# Editing a minibinder against a putative bacterial ABC transporter

Target, a putative ABC transporter: MAAHADRRFADLSGGERQRVLLARALAQQPDVLVLDEPTNHLDIRHQVELLALLRAQRTTTLVALHDLNAAASVCDRLHVLAGGTLVASGPPREVLTPDLLAEVFGVRAAVTRHPLTGDPLIAFDHRTPADRPPEPPPFMGN

Starting binder: MKVIVKLKDTKVTQLSPNNPEGKPSKGTVEISHDSKKLVVNDLKKDVDDLSPKQKAAVEAIIEAMIKAQAEDGEVEIENQ

In silico complex, binder last:
Amino acid sequence: MAAHADRRFADLSGGERQRVLLARALAQQPDVLVLDEPTNHLDIRHQVELLALLRAQRTTTLVALHDLNAAASVCDRLHVLAGGTLVASGPPREVLTPDLLAEVFGVRAAVTRHPLTGDPLIAFDHRTPADRPPEPPPFMGN
Amino acid sequence: MKVIVKLKDTKVTQLSPNNPEGKPSKGTVEISHDSKKLVVNDLKKDVDDLSPKQKAAVEAIIEAMIKAQAEDGEVEIENQ
């Protein structure tokens, strides 16, 4: 019986295995669940299914995600770390701004609303990375 | 970057490349991060969603991640 269960688990795709492992972790009823890049190496379907599980569960969870659009869709609060400091903390719509994306992540982007969900949606400019632009001149008063 | 946080009386479960089967890790959390990683908290808006123990654990883990990034290495913190 156990040998059959082990073989069937091994026959699952990486995404199916990841969902089973998450369900097992939740069944342990931890005080805090910690996930380190749980969508890594998954195709888009399995990423969406795993993130949907995360959104539906109520266990206090810290998840390390470098996909900012995934983080915006799943998480109640973001904590952005850079250079050994906490540079921003709060709800995704307050944290994920074009200025933060340029200054911290080095990317040029616009932030809009996802047309299906209303979550913040980052539209990256994949053609031109953000430079460190000079600060704009002070408003001179006219 | 490797972060080790020892937590008192807190049940923590972790899924990571180093613990892919999610074996319970009472009192120890190990998080691997590269550079400007985003740490997220799935915090529900109910006032009672976080116990004092859960809040202390979350804050300790975030503090450890900050220190590990600043030191560009392994950091171990005991939450006691």

All structures and outcomes here were predicted by computer, and none was measured in the lab.

## Aspartate in place of Asn41, leucine in place of Gln69

Together, these binder edits left predicted affinity about the same. On the third strand, Asp41 paired its backbone with target Val63, where asparagine had paired with Arg77. On the helix, Leu69 still touched target Leu81 but lost glutamine's hydrogen bonds to the Ala82–Gly84 backbone. The starting design remained the running best.

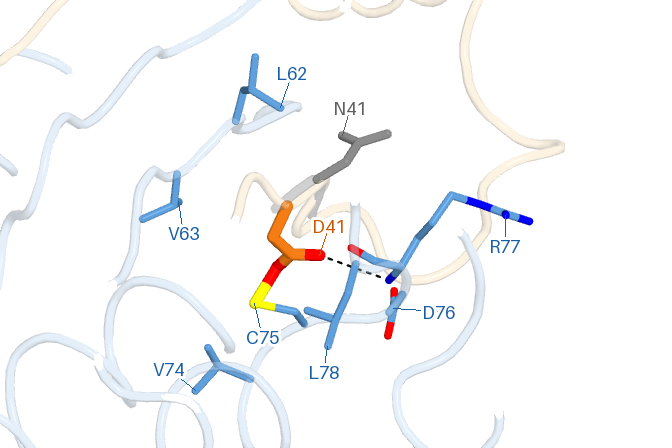
Aspartate (orange) in place of Asn41 (gray), with target residues in blue, including Val63, Cys75 and Arg77. Only one of the repeated predictions is pictured each time, with dashes for its possible hydrogen bonds; the text counts only contacts that most of the models share.

## Tyrosine in place of Leu38

This mutant ranked level with the start. The strand leucine had paired with target Leu65 and nestled against Leu68, Leu78 and Val80. Tyrosine lay against Val80 and Phe105 instead, perhaps an even trade of hydrophobic contacts.

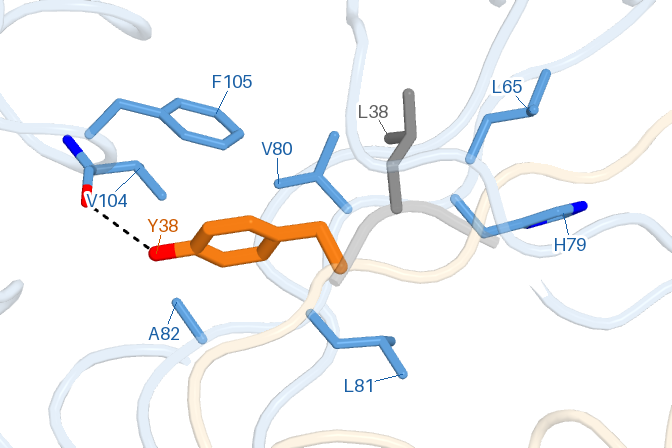
Tyrosine in place of Leu38, with target Leu65, Val80 and Phe105.

## Leucine in place of Ile66

Predicted binding hardly moved. This helix position kept target Leu81 and Thr85 and also reached Gly84 and Leu86, while binder Ala70 lost Gly84. The two equally sized side chains seemed interchangeable here.

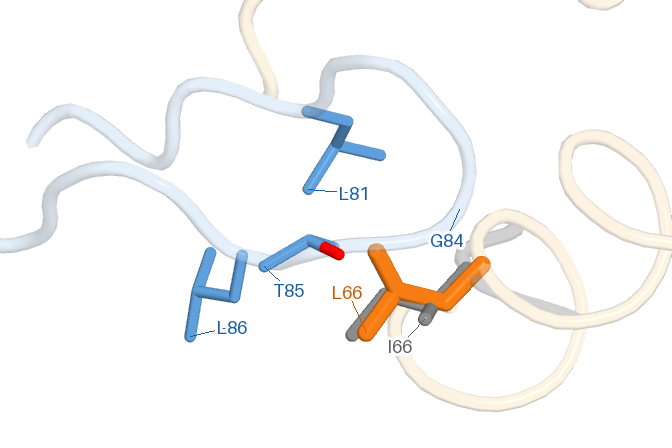
Leucine in place of Ile66, with target Leu81 and Gly84–Leu86.

## Threonine in place of Val12

The prediction was essentially unchanged. Valine, on the second strand, had only grazed target Pro30, Val32 and Val34, so a polar residue of similar shape probably had little to disturb. No edit had yet been kept.

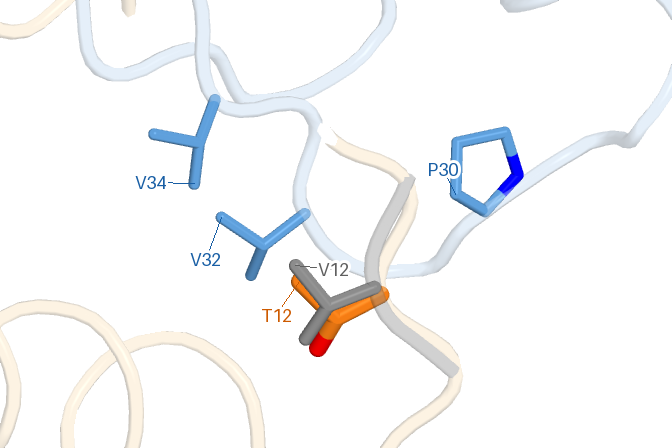
Threonine in place of Val12, with target Pro30, Val32 and Val34.

## Leucine in place of Asp42

This edit was predicted to strengthen binding, and the mutant became the running best. Aspartate, on the third strand, had paired with target Thr61 but held a negative charge near target Asp76. Leucine only brushed that region, so relief of repulsion is a likelier explanation than new packing.

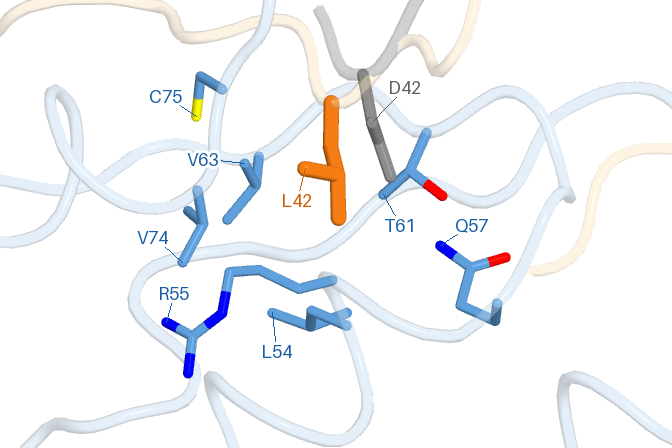
Leucine in place of Asp42, with target Thr61, Val63 and Cys75.

## Lysine in place of Leu42

Lysine came out even in the prediction, so Leu42 stayed. It restored backbone pairing with target Thr61, touched Arg55 and formed a salt bridge with Asp76. That neutral and positive residues did equally well suggests that removing the acid was what mattered.

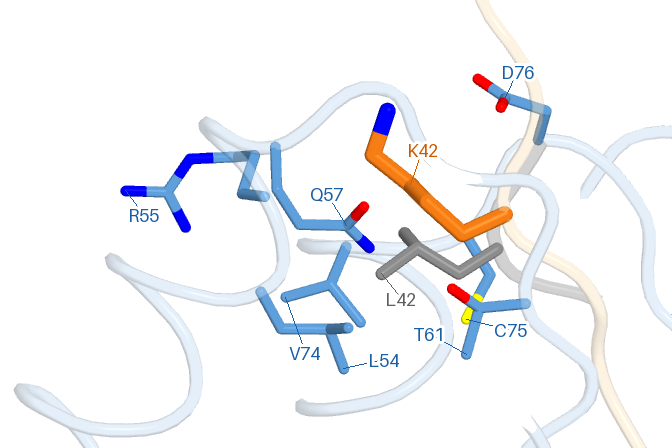
Lysine in place of Leu42, with target Arg55, Thr61 and Asp76.

## Histidine in place of Asp9

There was no clear predicted gain or loss, and the edit was dropped. Both loop residues merely skimmed target Asp31, perhaps too loosely for charge to matter.

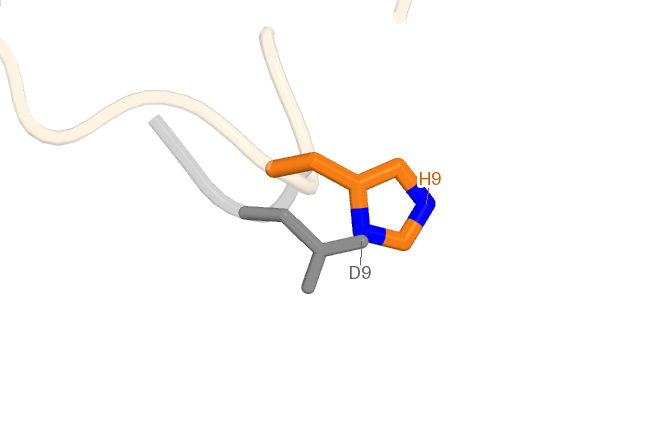
Histidine in place of Asp9, with no target residue near enough to draw.

## Lysine in place of Thr10

This mutant ranked lower than the running best. The loop threonine had rested against target Asp31, whereas lysine scarcely reached it despite its complementary charge. A compact residue may fit better here, and new contacts elsewhere did not compensate.

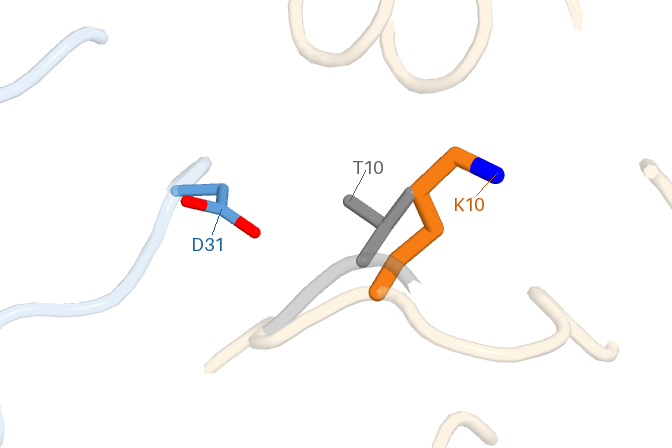
Lysine in place of Thr10, with target Asp31.

## Phenylalanine in place of Ile31

Predicted affinity held steady, and Ile31 was retained. The ring preserved this loop's contact with target Val34 and extended it to Asp36, though a carboxylate offers an aromatic ring little hydrophobic surface.

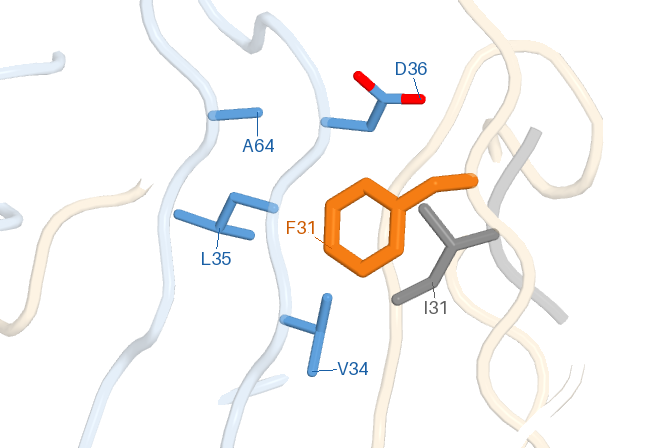
Phenylalanine in place of Ile31, with target Val34 and Asp36.

## Phenylalanine in place of Ile66

The result was a predicted loss, so Ile66 stayed. Phenylalanine touched target Leu81, Gly84, Thr85 and Leu86, just as the tolerated leucine had, so the contacts do not explain the difference. The ring may be too bulky for this face of the helix.

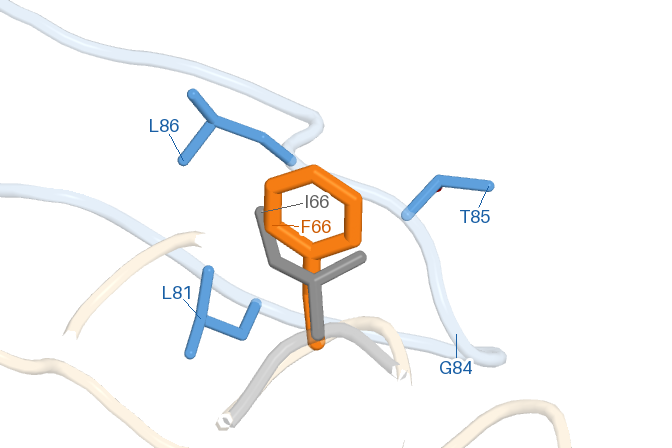
Phenylalanine in place of Ile66, with target Leu81 and Gly84–Leu86.

## Tyrosine in place of Lys11

The mutant ranked alongside the running best and was set aside. Tyrosine gave up lysine's hydrogen bond and packing with target Gln28, but kept the Pro30 contact and backbone bonds to Asp31 and Val32. This loop position seems to work mainly through its backbone.

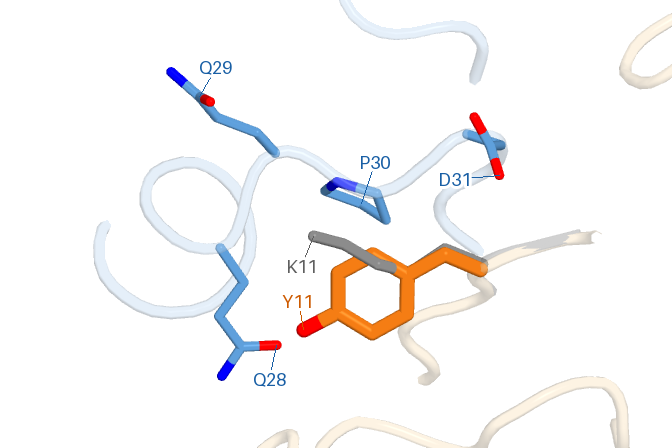
Tyrosine in place of Lys11, with target Gln28–Asp31.

## Lysine in place of Glu21

Reversing this charge made little difference to the prediction, and Glu21 stayed. The loop glutamate had leaned on target Leu21, which lysine only grazed, suggesting a dispensable contact.

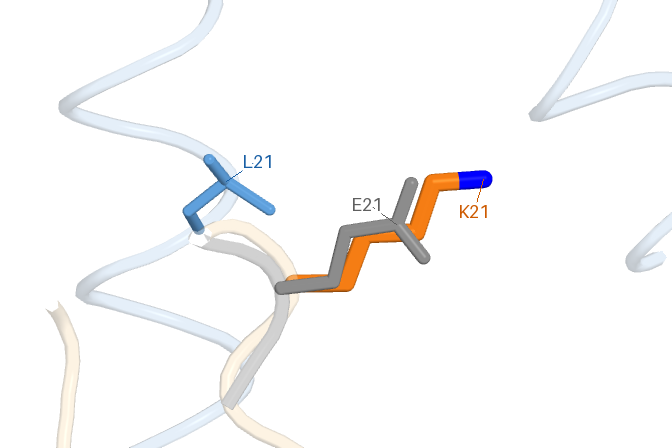
Lysine in place of Glu21, with target Leu21.

## Serine in place of Lys37

This edit was neutral in the prediction and was not kept. Lysine, on the third strand, had sat loosely by target His66 and Leu81. Serine hydrogen-bonded to the target Val104 backbone and touched Phe105, possibly offset by binder Val58 losing target Val32.

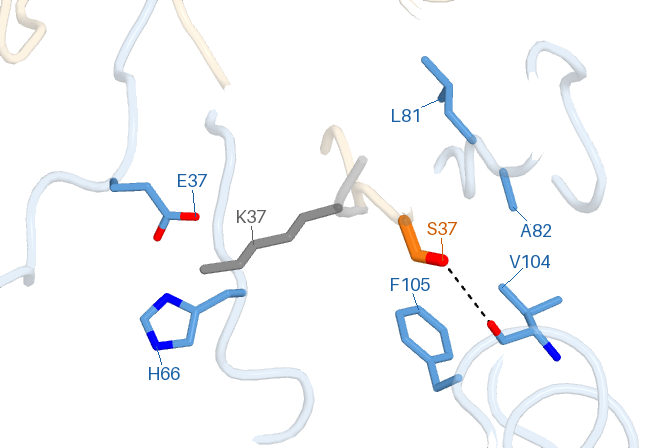
Serine in place of Lys37, with target His66, Val104 and Phe105.

## Tyrosine in place of Leu38, with Leu42 present

Tyrosine again left predicted binding about where it was, and leucine stayed. In this background Leu38 had little contact with the target, while tyrosine met target His66 and paired with the Leu81 backbone. The different partners from the earlier attempt suggest that this strand can sit in more than one way.

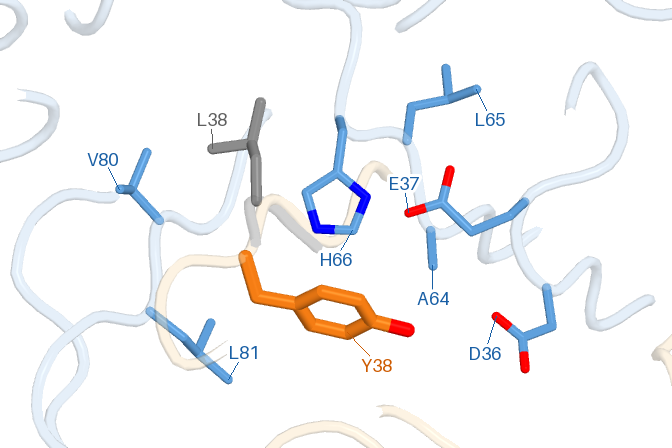
Tyrosine in place of Leu38, with target His66 and Leu81.

## Arginine in place of Ile31

Arginine ranked about equal and was not carried forward. It lost isoleucine's contact with target Val34 and found no lasting partner. With phenylalanine also tolerated, this loop side chain appears to contribute little.

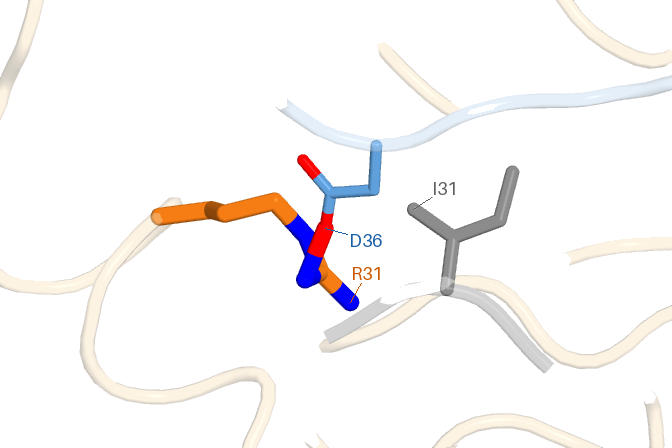
Arginine in place of Ile31, with target Asp36 and the old binder overlaid on the new pose.

## Lysine in place of Pro17

This mutant came out ahead in the prediction and became the running best. Proline had rested on target Asp36, yet lysine made no stable contact at all. Binder Ser16 picked up Asp36, and binder Gln69 gained a hydrogen bond to the target Leu81 backbone. The benefit may be indirect, since removing proline frees a loop's backbone.

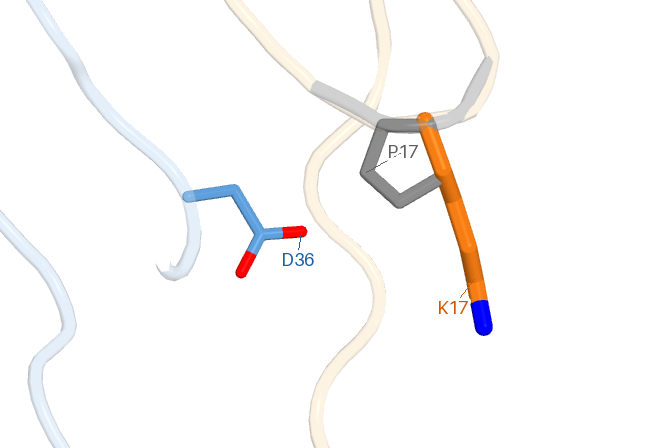
Lysine in place of Pro17, with target Asp36.

## Methionine in place of Val29, alanine in place of Asn41

Predicted affinity was higher with this pair, and both edits entered the running best. Met29 reached from its loop to target Asp36, where valine had lacked a steady partner. Ala41 exchanged asparagine's contact with target Leu62 for backbone pairing with Val63 and packing against Cys75. Binder Lys36 also paired with target Gly83. A small nonpolar residue may suit position 41, but neither edit was tested alone, so the credit cannot be divided.

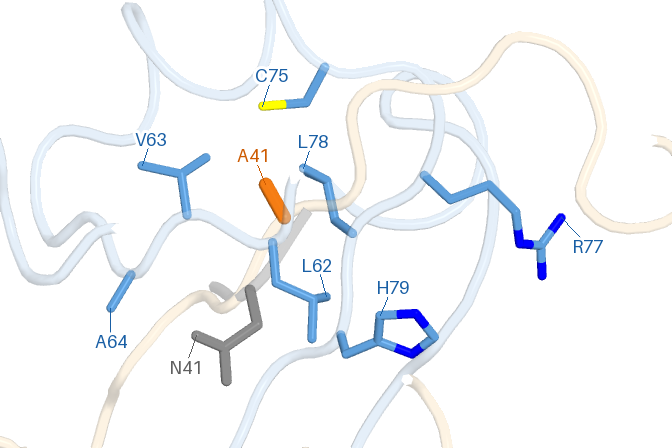
Alanine in place of Asn41, with target Leu62, Val63 and Cys75.

## Leucine in place of Asp9, tyrosine in place of Lys53

These edits were predicted to weaken binding and were discarded. Position 9 stayed at the fringe of target Asp31, while Tyr53 on the helix lost lysine's salt bridge to that residue and engaged nothing else. The lost bridge is the likelier cause, given that position 9 had tolerated histidine, but no mutant isolated it.

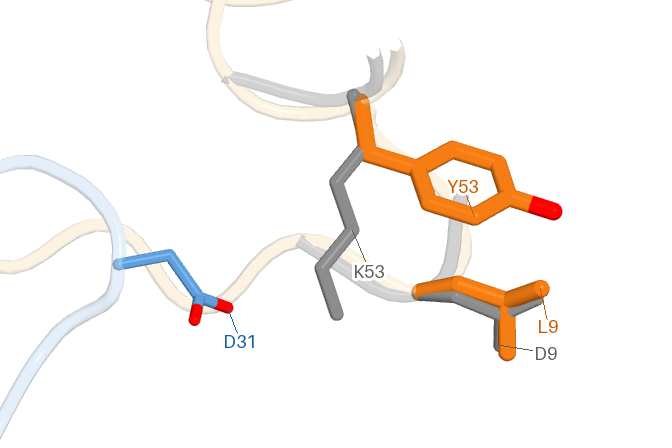
Leucine in place of Asp9 and tyrosine in place of Lys53, with target Asp31.

## The best design and what the target wants

The best design carried Lys17, Met29, Ala41 and Leu42, and ranked far higher than the start, with a confidently predicted interface.

Its sequence: MKVIVKLKDTKVTQLSKNNPEGKPSKGTMEISHDSKKLVVALLKKDVDDLSPKQKAAVEAIIEAMIKAQAEDGEVEIENQ

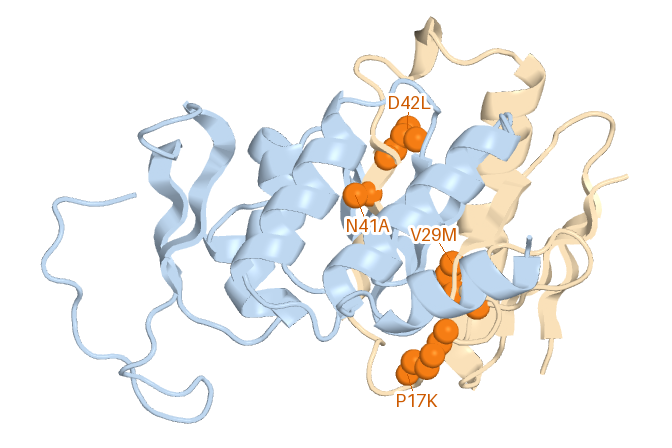
The final complex, with the target pale blue, the binder pale orange and the changed side chains as orange spheres.

The predictions favored an interface built on backbone pairing. Binder Lys11, Thr13 and Leu15 ran along target Asp31–Asp36, while binder residues 38–43 paired alternately with target Asp76–Leu81 and Thr61–Leu65. That strand had shifted by one residue from the start, so that Leu43 paired with target Thr61 and packed among Leu54, Val63 and Val74. Aliphatic side chains at binder positions 15, 39–41 and 43, and at 58, 61, 62 and 66 on the helix, covered hydrophobic target surface.

The predictions also favored leucine or lysine at binder position 42, threonine at 10, lysine over proline at 17, and Met29 together with Ala41. Lys53 is probably worth keeping opposite target Asp31. They argued against aspartate at 42 near target Asp76, lysine at 10 and phenylalanine at 66, and extra contacts alone often brought no predicted gain.